Student: The target is a bacterial HipA N-terminal subdomain 1 domain-containing protein: MKPLVAEVYYNEQLAGILRRSESQFSFRYTADYVSSSLPPISLTLPKREGAFVSPVLFSFFFGLLAEGVAKDIQCRELKIDEQDDMLRLVKTAYSETIGAVTIREIPAV

The starting antibody Fv, numbered sequentially along each chain, is: VH: QVQLVQSGAEVKKPGASVKVSCKAFGYTFTRYIIHWVRQAPGQGLEWVGWIAPLFGVAKYAQKFQGRVTMTRDTSISTAYMELSRLRSDDTAVYYCARFNESRDTLGLDVWGQGTMVTVSS VL: DIQMTQSPSSVSASVGDRVTIACRASQDVAFFLNWYQQRPGKAPQLLIYAASTLLSGVPSRFSGSGSGTDFTLTINSLQPEDFATYYCQQDLNTPFTFGGGTKLEIK

Modelled complex:
């Protein structure tokens, strides 16, 4: 799988970095976000130092993805493999999420 | 160009304090953690701590807890490390380095030139 | 704290040789393992990140492998500029500890 990196925002505050490398996912809050009074982005991802690591996309982020007909339309229009959850997240979650969390792909330099 | 420029070499007596500066150029200072790493003559790299510049949150290695303070001035894009109650075994080159977590990098991708601190009687 | 152990502490090799340097973490660090190159009198430079990914501009003769606790840096066909000290570092959790270093010397 191709590496992907995304910034995760709570409202307009950068909360952390979501990364896919090889066959693993990681999420790490920024040190500033951990020290803030802002809530964790999910109860399953409590604010702490250090990275969370998982062989699958964390359930919170998976829950941000569109389902059913909307999923089919997005994947067709963006030419995305519907099984590539991280790529789908990065391409669709910047403007159409429920709640305060948004995702922004870090552009190539 | 992205770079970190450190203050010049210091010679100190045991018991004194030293404050090393690290000025950032060419990137948004508040978006990246600054790490401090030291290297005694002929020795390896030793992590001292980091500071997150936006809110000034810092974390120190246990060995330095109570003797080191890391601060920053965001208006001049500069990080500082102050080490107090100096001992001769604090003689080392002190580096600042930017921690970058991005698509193309994960780690200390830009280093300052180093600041030699010599502690001698 | 996560201890990082490098071996060997030094190695002598000739231009054109293949060299392998090992790094072991005392705890599982997943892919959070970086390699740095330090030439005498210079600051370290990031070489490899996330265990196996070469930083842009690093020659393809360098490669990294491993995950979890056991990691390897390999240099194929050594060049004169590769004679330096190499350090591994974990960046999973603070303190972001370094290995003791491996000095690569010309034979």
């Amino acid at each position: 799988m191709k590496p992907l990196v995304a910034e995760v925002y709570y409202n307009e505050q950068l909360a952390g970095i979501l990364r896919r490398s090889e066959s693993q996912f990681s999420f790490r809050y920024t040190a500033d976000y951990v020290s803030s009074s802002l809530p964790p982005i999910s109860l399953t991802l409590p604010k702490r130092e250090g990275a969370f690591v998982s062989p699958v996309l964390f359930s919170f982020f998976f829950g941000l993805l569109a389902e059913g007909v909307a999923k089919d339309i997005q994947c067709r229009e963006l030419k995305i493999d519907e099984q590539d959850d991280m790529l789908r997240l990065v391409k669709t979650a910047y403007s159409e999420t429920i709640g305060a969390v948004t995702i922004r792909e870090i552009p190539a330099v | 160009q992205v770079q970190l420029v450190q203050s010049g070499a210091e010679v100190k007596k045991p018991g004194a304090s030293v404050k090393v500066s690290c000025k950032a150029f060419g990137y948004t200072f508040t978006r990246y953690i600054i790490h401090w790493v030291r290297q005694a003559p002929g020795q390896g790299l030793e992590w001292v701590g980091w500071i997150a510049p936006l809110f000034g949150v810092a974390k120190y290695a246990q060995k330095f807890q109570g003797r080191v303070t890391m601060t920053r001035d965001t208006s001049i894009s500069t990080a500082y490390m102050e080490l107090s109650r100096l001992r001769s075994d604090d003689t080392a080159v002190y580096y600042c380095a930017r921690f970058n977590e991005s698509r193309d990098t994960l780690g200390l991708d830009v280093w300052g030139q180093g600041t030699m601190v010599t502690v001698s009687s | 704290d996560i201890q990082m152990t490098q071996s060997p502490s030094s190695v002598s090799a000739s231009v054109g040789d293949r060299v392998t340097i090992a790094c072991r973490a005392s705890q599982d660090v997943a892919f959070f393992l970086n390699w740095y190159q330090q030439r005498p009198g210079k600051a370290p430079q990031l070489l490899i990140y996330a265990a196996s990914t070469l930083l842009s501009g690093v020659p393809s003769r360098f490669s990294g492998s491993g995950s979890g606790t056991d990691f390897t840096l390999t240099i194929n066909s050594l060049q004169p500029e590769d004679f330096a000290t190499y350090y591994c570092q974990q960046d999973l959790n603070t303190p972001f500890t370094f290995g003791g270093g491996t000095k690569l010397e010309i034979k």

Tutor: Every structure and outcome here is a computed prediction, not a measurement.

Student: What happens with HC Ser102Glu?

Tutor: This CDR-H3 serine hydrogen-bonds through its backbone to target Arg19. The variant scores far below its parent, the starting design, and cannot be placed reliably. A longer, charged side chain may not fit here, even near an arginine.

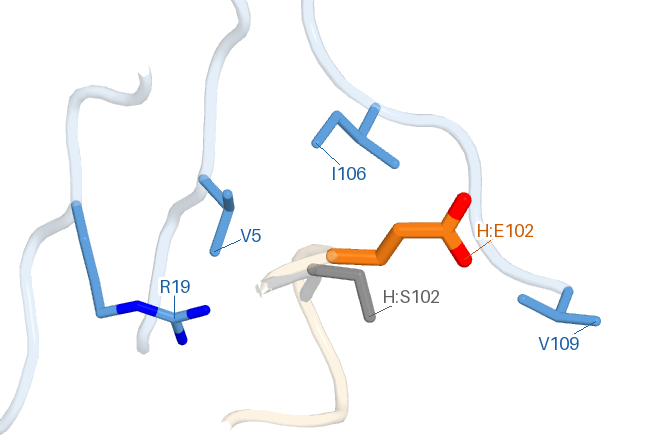
HC Ser102Glu laid onto the parent's pose, with the old side chain gray, the new one orange and target Val5, Arg19 and Ile106 blue. Only one of the repeated predictions is pictured each time, with dashes for its possible hydrogen bonds; the discussion ignores those that don't recur across predictions.

Student: And HC Ser102Gly/Thr105Ala?

Tutor: Ser102 has that backbone bond, while Thr105, in the same loop, only grazes target Arg19. The pair scores above the parent and replaces it. Both new residues bond to Arg19 through their backbones, and HC Glu101 gains packing on target Arg28. Smaller side chains may let the loop settle, though neither mutation is isolated.

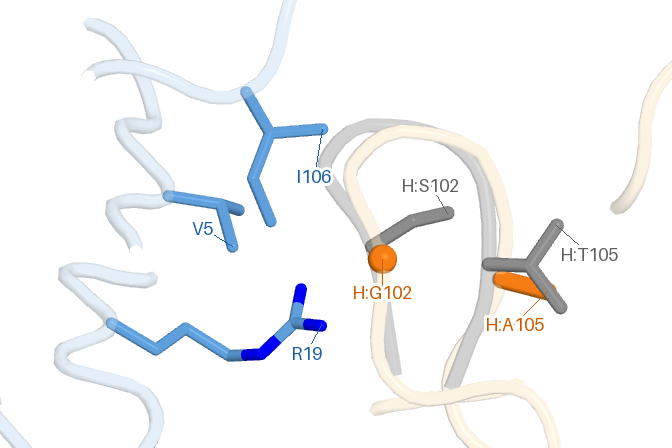
HC Ser102Gly/Thr105Ala beside target Val5, Arg19 and Ile106.

Student: What about HC Leu106Gln/LC Ser52Lys?

Tutor: Leu106 in CDR-H3 rests against target Arg19, and Ser52 in CDR-L2 hydrogen-bonds to target Glu22. This scores below the parent. Gln106 adds a bond to Arg19, but Lys52 hardly reaches Glu22, and LC Phe31 loses much of its packing. Those losses may outweigh the new bond.

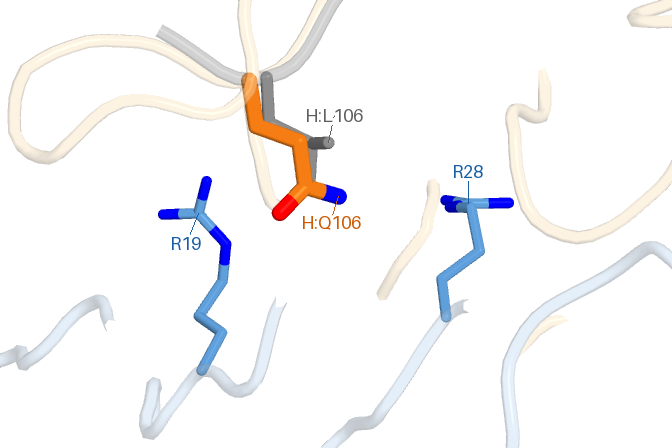
HC Leu106Gln with target Arg19 and Arg28.

Student: How does HC Glu101Met fare?

Tutor: Glu101 in CDR-H3 packs against target Ile17 and Arg28, forms a salt bridge with Arg28 and bonds to Arg19 through its backbone. Methionine scores far below the parent, with no dependable pose. It has reach but no charge, suggesting that the salt bridge matters.

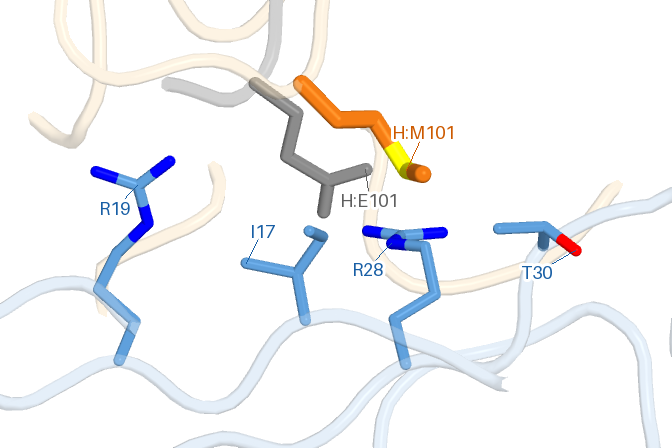
HC Glu101Met among target Ile17, Arg19, Arg28 and Thr30.

Student: And HC Phe55Met/LC Phe32Lys?

Tutor: Phe55 in CDR-H2 lies against target Asp32, and Phe32 in CDR-L1 against target Ser26, Arg28 and Ala51. Together the mutations score far below the parent, leaving the pose uncertain. Lysine near Arg28 could be repelled, but the two effects cannot be separated.

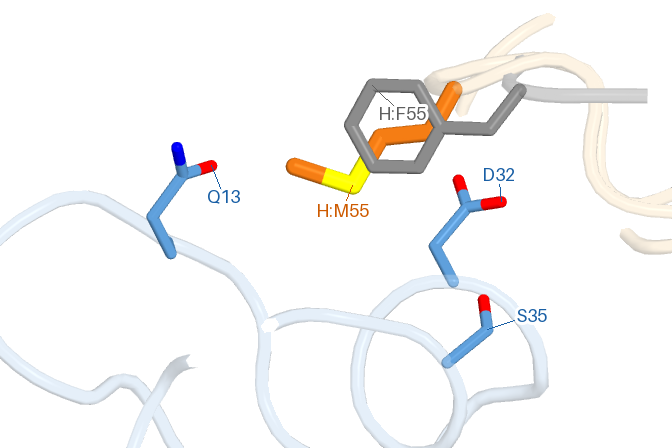
HC Phe55Met near target Gln13, Asp32 and Ser35.

Student: What does HC Leu106Trp do?

Tutor: The leucine packs against target Arg19, and replacing it scores below the parent. Tryptophan keeps that contact, but HC Glu101 and LC Phe31 lose some packing, and LC Ser52 loses its bond to target Glu22. The bulky ring may nudge its neighbours aside.

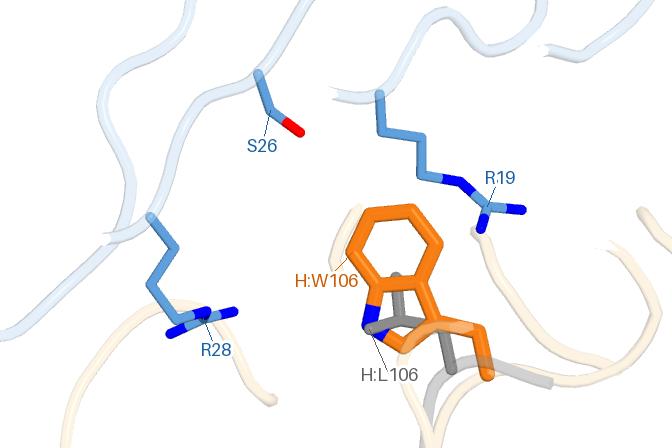
HC Leu106Trp beside target Arg19, Ser26 and Arg28.

Student: And HC Gly102Tyr?

Tutor: Glycine's backbone bonds to target Arg19. Tyrosine scores far below the parent. It keeps that bond and adds contact with target Ile106, while HC Glu101 loses packing on target Arg28. That hardly explains so large a drop; perhaps the loop needs a small residue here.

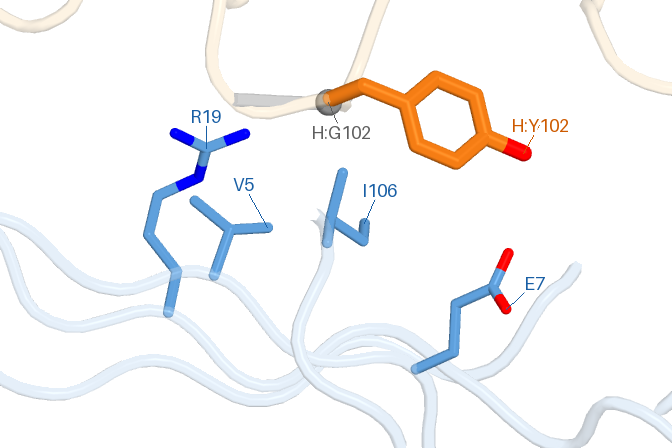
HC Gly102Tyr with target Val5, Glu7, Arg19 and Ile106.

Student: What about HC Glu101Tyr/LC Leu92Phe?

Tutor: Glu101 holds the salt bridge to target Arg28. Leu92 in CDR-L3 makes backbone bonds to target Arg28 and Ala51 and packs against the latter. This trial scores far below the parent and yields no trustworthy pose. Losing the charge again is a plausible cause, though Phe92 may contribute.

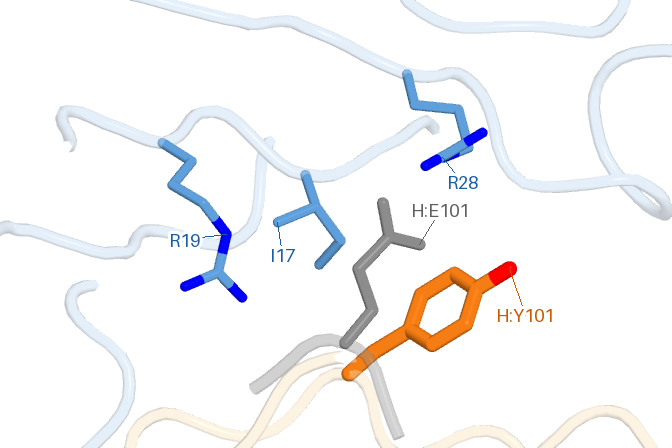
HC Glu101Tyr laid onto the parent's pose, near target Ile17, Arg19 and Arg28.

Student: How about HC Phe55Asn/LC Phe31His?

Tutor: Phe55 contacts target Asp32, while Phe31 in CDR-L1 spans target Arg19, Ser21, Gln24 and Ser26. The variant scores about level with the parent, which stays. Asn55 still meets Asp32 and hydrogen-bonds to target Ser35, and His31 bonds to Gln24. Polar contacts may offset the lost packing.

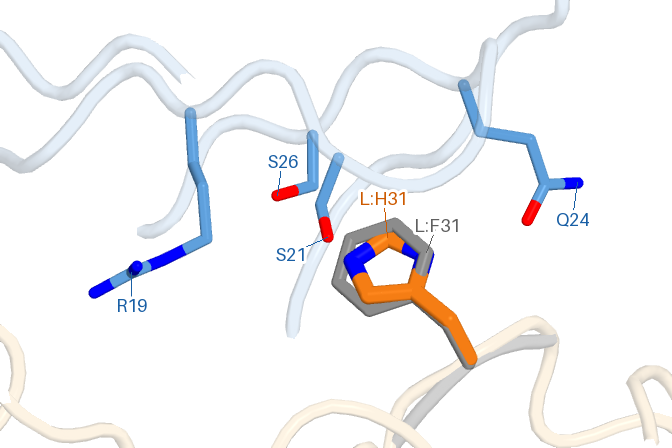
LC Phe31His beside target Arg19, Ser21, Gln24 and Ser26.

Student: And HC Phe55Lys?

Tutor: The ring sits against target Asp32. Lysine scores above the parent and is carried forward. It packs against the same aspartate, and its positive charge probably suits that acidic neighbour, although no salt bridge appears.

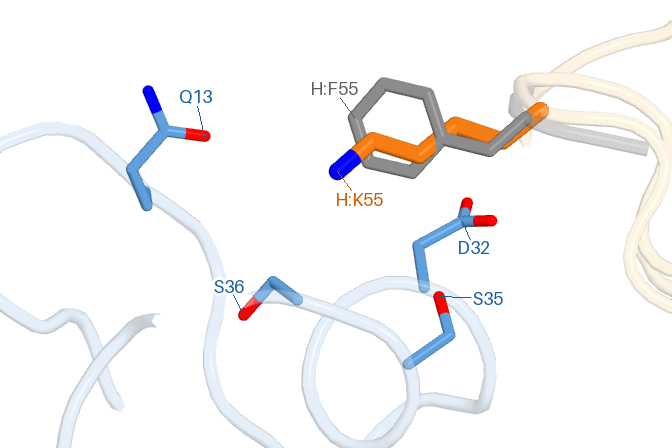
HC Phe55Lys with target Gln13, Asp32, Ser35 and Ser36.

Student: What comes of LC Asn93Trp?

Tutor: Asn93 in CDR-L3 skims the target from Arg48 to Ala51. Tryptophan scores much like the parent and is not kept. It packs along Arg48, Glu49 and Gly50, but LC Thr94 loses its bond to Glu49 and CDR-H3 sheds some packing, so the changes may cancel.

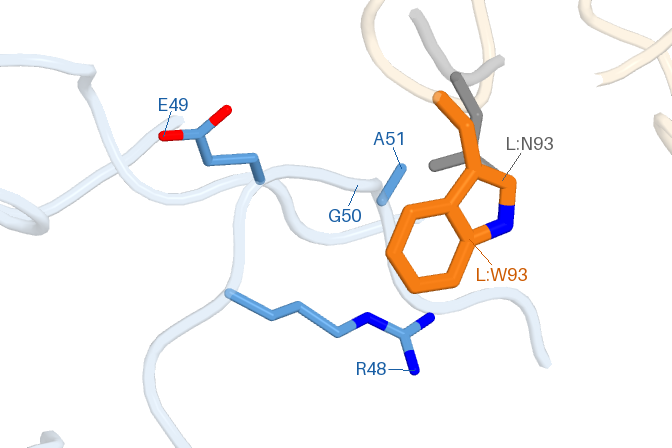
LC Asn93Trp alongside target Arg48, Glu49, Gly50 and Ala51.

Student: And HC Arg103Leu?

Tutor: Arg103 in CDR-H3 forms a salt bridge with target Glu105, bonds to the backbone of target Ile106 and packs from there to Ala108. The mutation scores about even with the parent, which is retained. Leucine lies against target Pro3, Val5 and Ala108, apparently a fair exchange of polar contacts for hydrophobic ones.

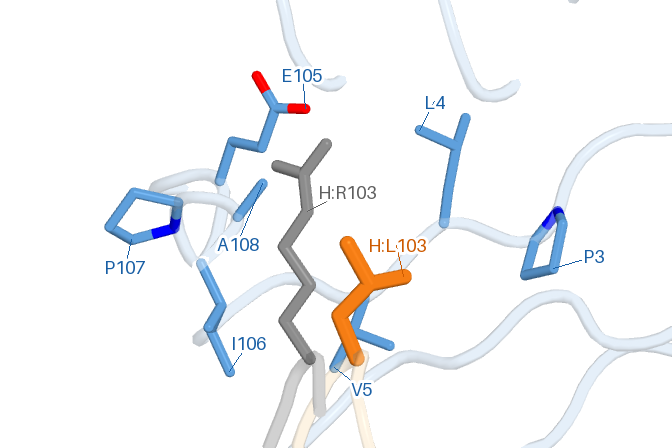
HC Arg103Leu among target Pro3, Val5, Glu105, Ile106 and Ala108.

Student: What about HC Lys55Ser/Leu106Asp?

Tutor: Lys55 rests on target Asp32, and Leu106 on target Arg19. The pair scores far below the parent. Ser55 hydrogen-bonds to target Asp32 and Ser35, but Asp106 scarcely meets Arg19, and HC Glu101 loses its backbone bond and its packing on target Ile17 and Arg28. Removing leucine may unsettle CDR-H3, and losing lysine may also cost.

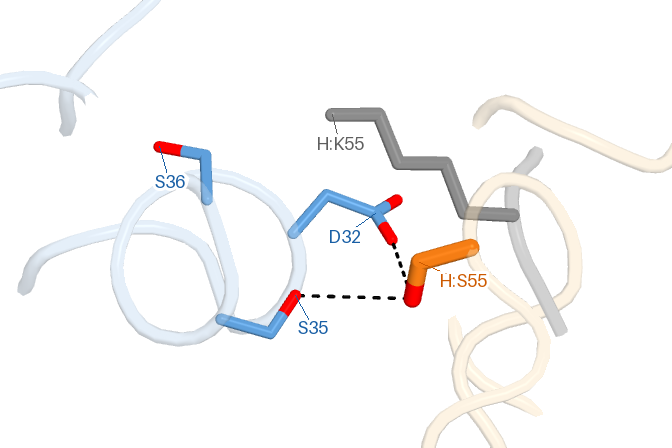
HC Lys55Ser near target Asp32, Ser35 and Ser36.

Student: How does LC Thr94Ala do?

Tutor: This CDR-L3 threonine packs against target Glu49 and hydrogen-bonds to it. Alanine scores roughly the same as the parent and is not adopted. It only brushes Glu49, so that bond seems dispensable.

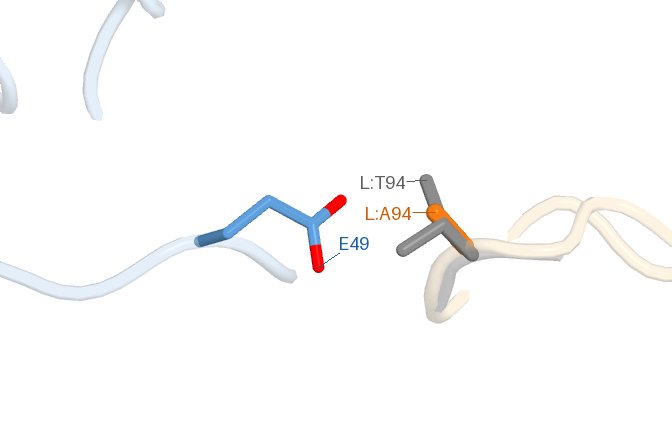
LC Thr94Ala beside target Glu49.

Student: And HC Arg103Leu/LC Phe32Leu?

Tutor: Arg103 engages target Glu105 through Ala108, and Phe32 contacts target Ser26 and Ala51. Scoring above the parent, this combination takes its place. Leu103 again meets target Pro3, Val5 and Ala108, Leu32 shifts to target Val53, and LC Phe31 and Leu92 gain packing on target Phe25 and Ala51, respectively. Since Arg103Leu alone is neutral, the gain probably comes from Leu32 or the pairing.

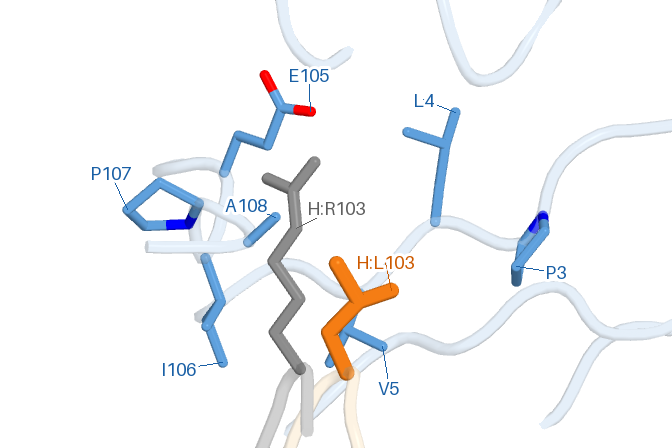
HC Arg103Leu with target Pro3, Val5, Glu105 and Ala108.

Student: What happens with LC Phe31Ser/Leu32Met?

Tutor: Phe31 now covers target Ser21, Gln24, Phe25 and Ser26, with Leu32 on target Val53. The variant scores below the parent. Met32 keeps the Val53 contact, while Ser31 hydrogen-bonds to target Ser23 and Gln24 but covers less surface, which may explain the drop.

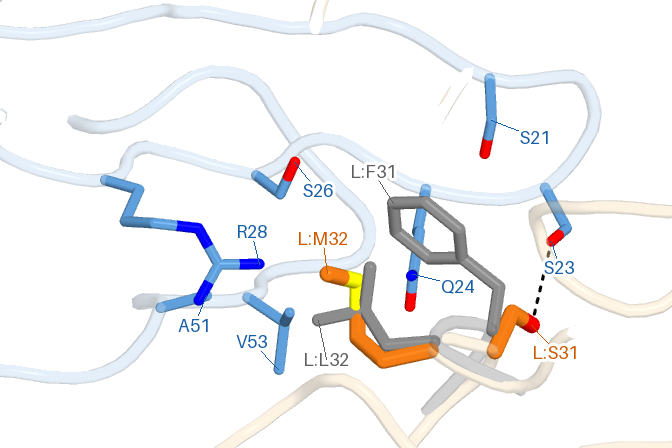
LC Phe31Ser/Leu32Met near target Ser21, Ser23, Gln24, Ser26 and Val53.

Student: And HC Gly102Tyr/LC Asn93Leu?

Tutor: Gly102 bonds to target Arg19, and Asn93 now rests on target Gly50. These mutations score far below the parent. Tyr102 keeps the bond and reaches target Ile17 and Ile106, Leu93 makes only glancing contact, and LC Leu92 loses its bond to target Arg28. Tyrosine is the likelier cause, given its effect alone.

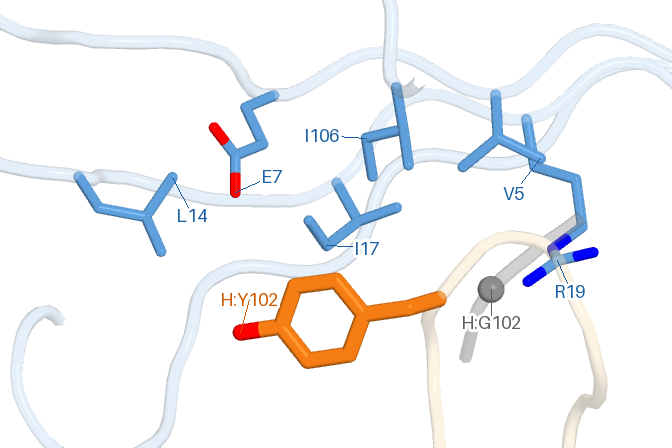
HC Gly102Tyr among target Val5, Ile17, Arg19 and Ile106.

Student: What about HC Trp50Arg/LC Phe31Leu?

Tutor: Trp50 in CDR-H2 touches target Ala31, and LC Phe31 covers target Ser21 and Gln24 through Ser26. The trial scores on a par with the parent, which stays. Arg50 forms a salt bridge with target Glu49, while Leu31 packs against Gln24 and bonds to it through its backbone. New polar contacts may balance the reduced packing.

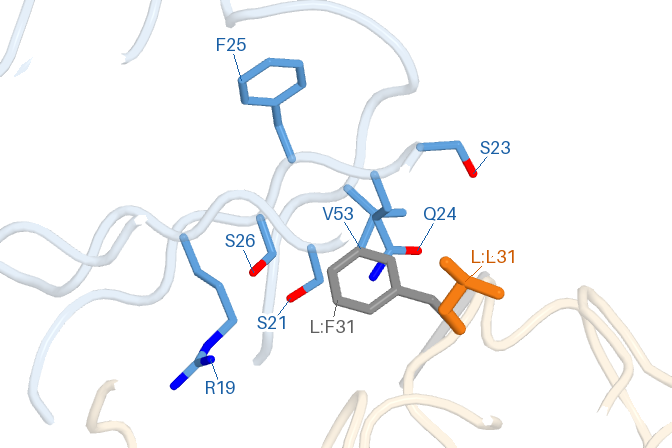
LC Phe31Leu beside target Ser21, Gln24, Phe25 and Ser26.

Student: Which design ranks highest overall?

Tutor: The one carrying HC Phe55Lys/Ser102Gly/Arg103Leu/Thr105Ala and LC Phe32Leu. It scores far above the start, with moderate confidence in its predicted interface: VH: QVQLVQSGAEVKKPGASVKVSCKAFGYTFTRYIIHWVRQAPGQGLEWVGWIAPLKGVAKYAQKFQGRVTMTRDTSISTAYMELSRLRSDDTAVYYCARFNEGLDALGLDVWGQGTMVTVSS VL: DIQMTQSPSSVSASVGDRVTIACRASQDVAFLLNWYQQRPGKAPQLLIYAASTLLSGVPSRFSGSGSGTDFTLTINSLQPEDFATYYCQQDLNTPFTFGGGTKLEIK

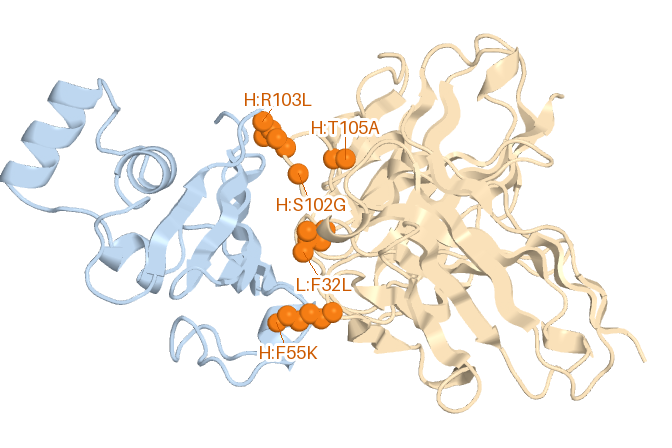
The whole final complex, with the target pale blue, the binder pale orange and side chains that differ from the start as orange spheres.

Student: So what does this target want from a binder?

Tutor: The predictions favor an interface built around target Arg19 and Arg28. Arg28 takes a salt bridge from HC Glu101 and backbone bonds from LC Asp91 and Leu92. Arg19 takes backbone bonds from CDR-H3, with small residues at HC 102 and 105, and packing from the medium-sized, hydrophobic HC Leu106.

Around that core, they favor lysine at HC 55 beside target Asp32, and leucine at LC 32 against target Val53, paired with leucine at HC 103 on target Pro3, Val5 and Ala108. LC 31 seems to suit a fairly large side chain, while LC 93 and 94 tolerate some change.

They argue against removing the acid at HC 101, putting a large residue at HC 102, or enlarging HC 106. Polar residues at HC 106 and lysine at LC 32 also look unfavorable, though that evidence comes only from paired mutations.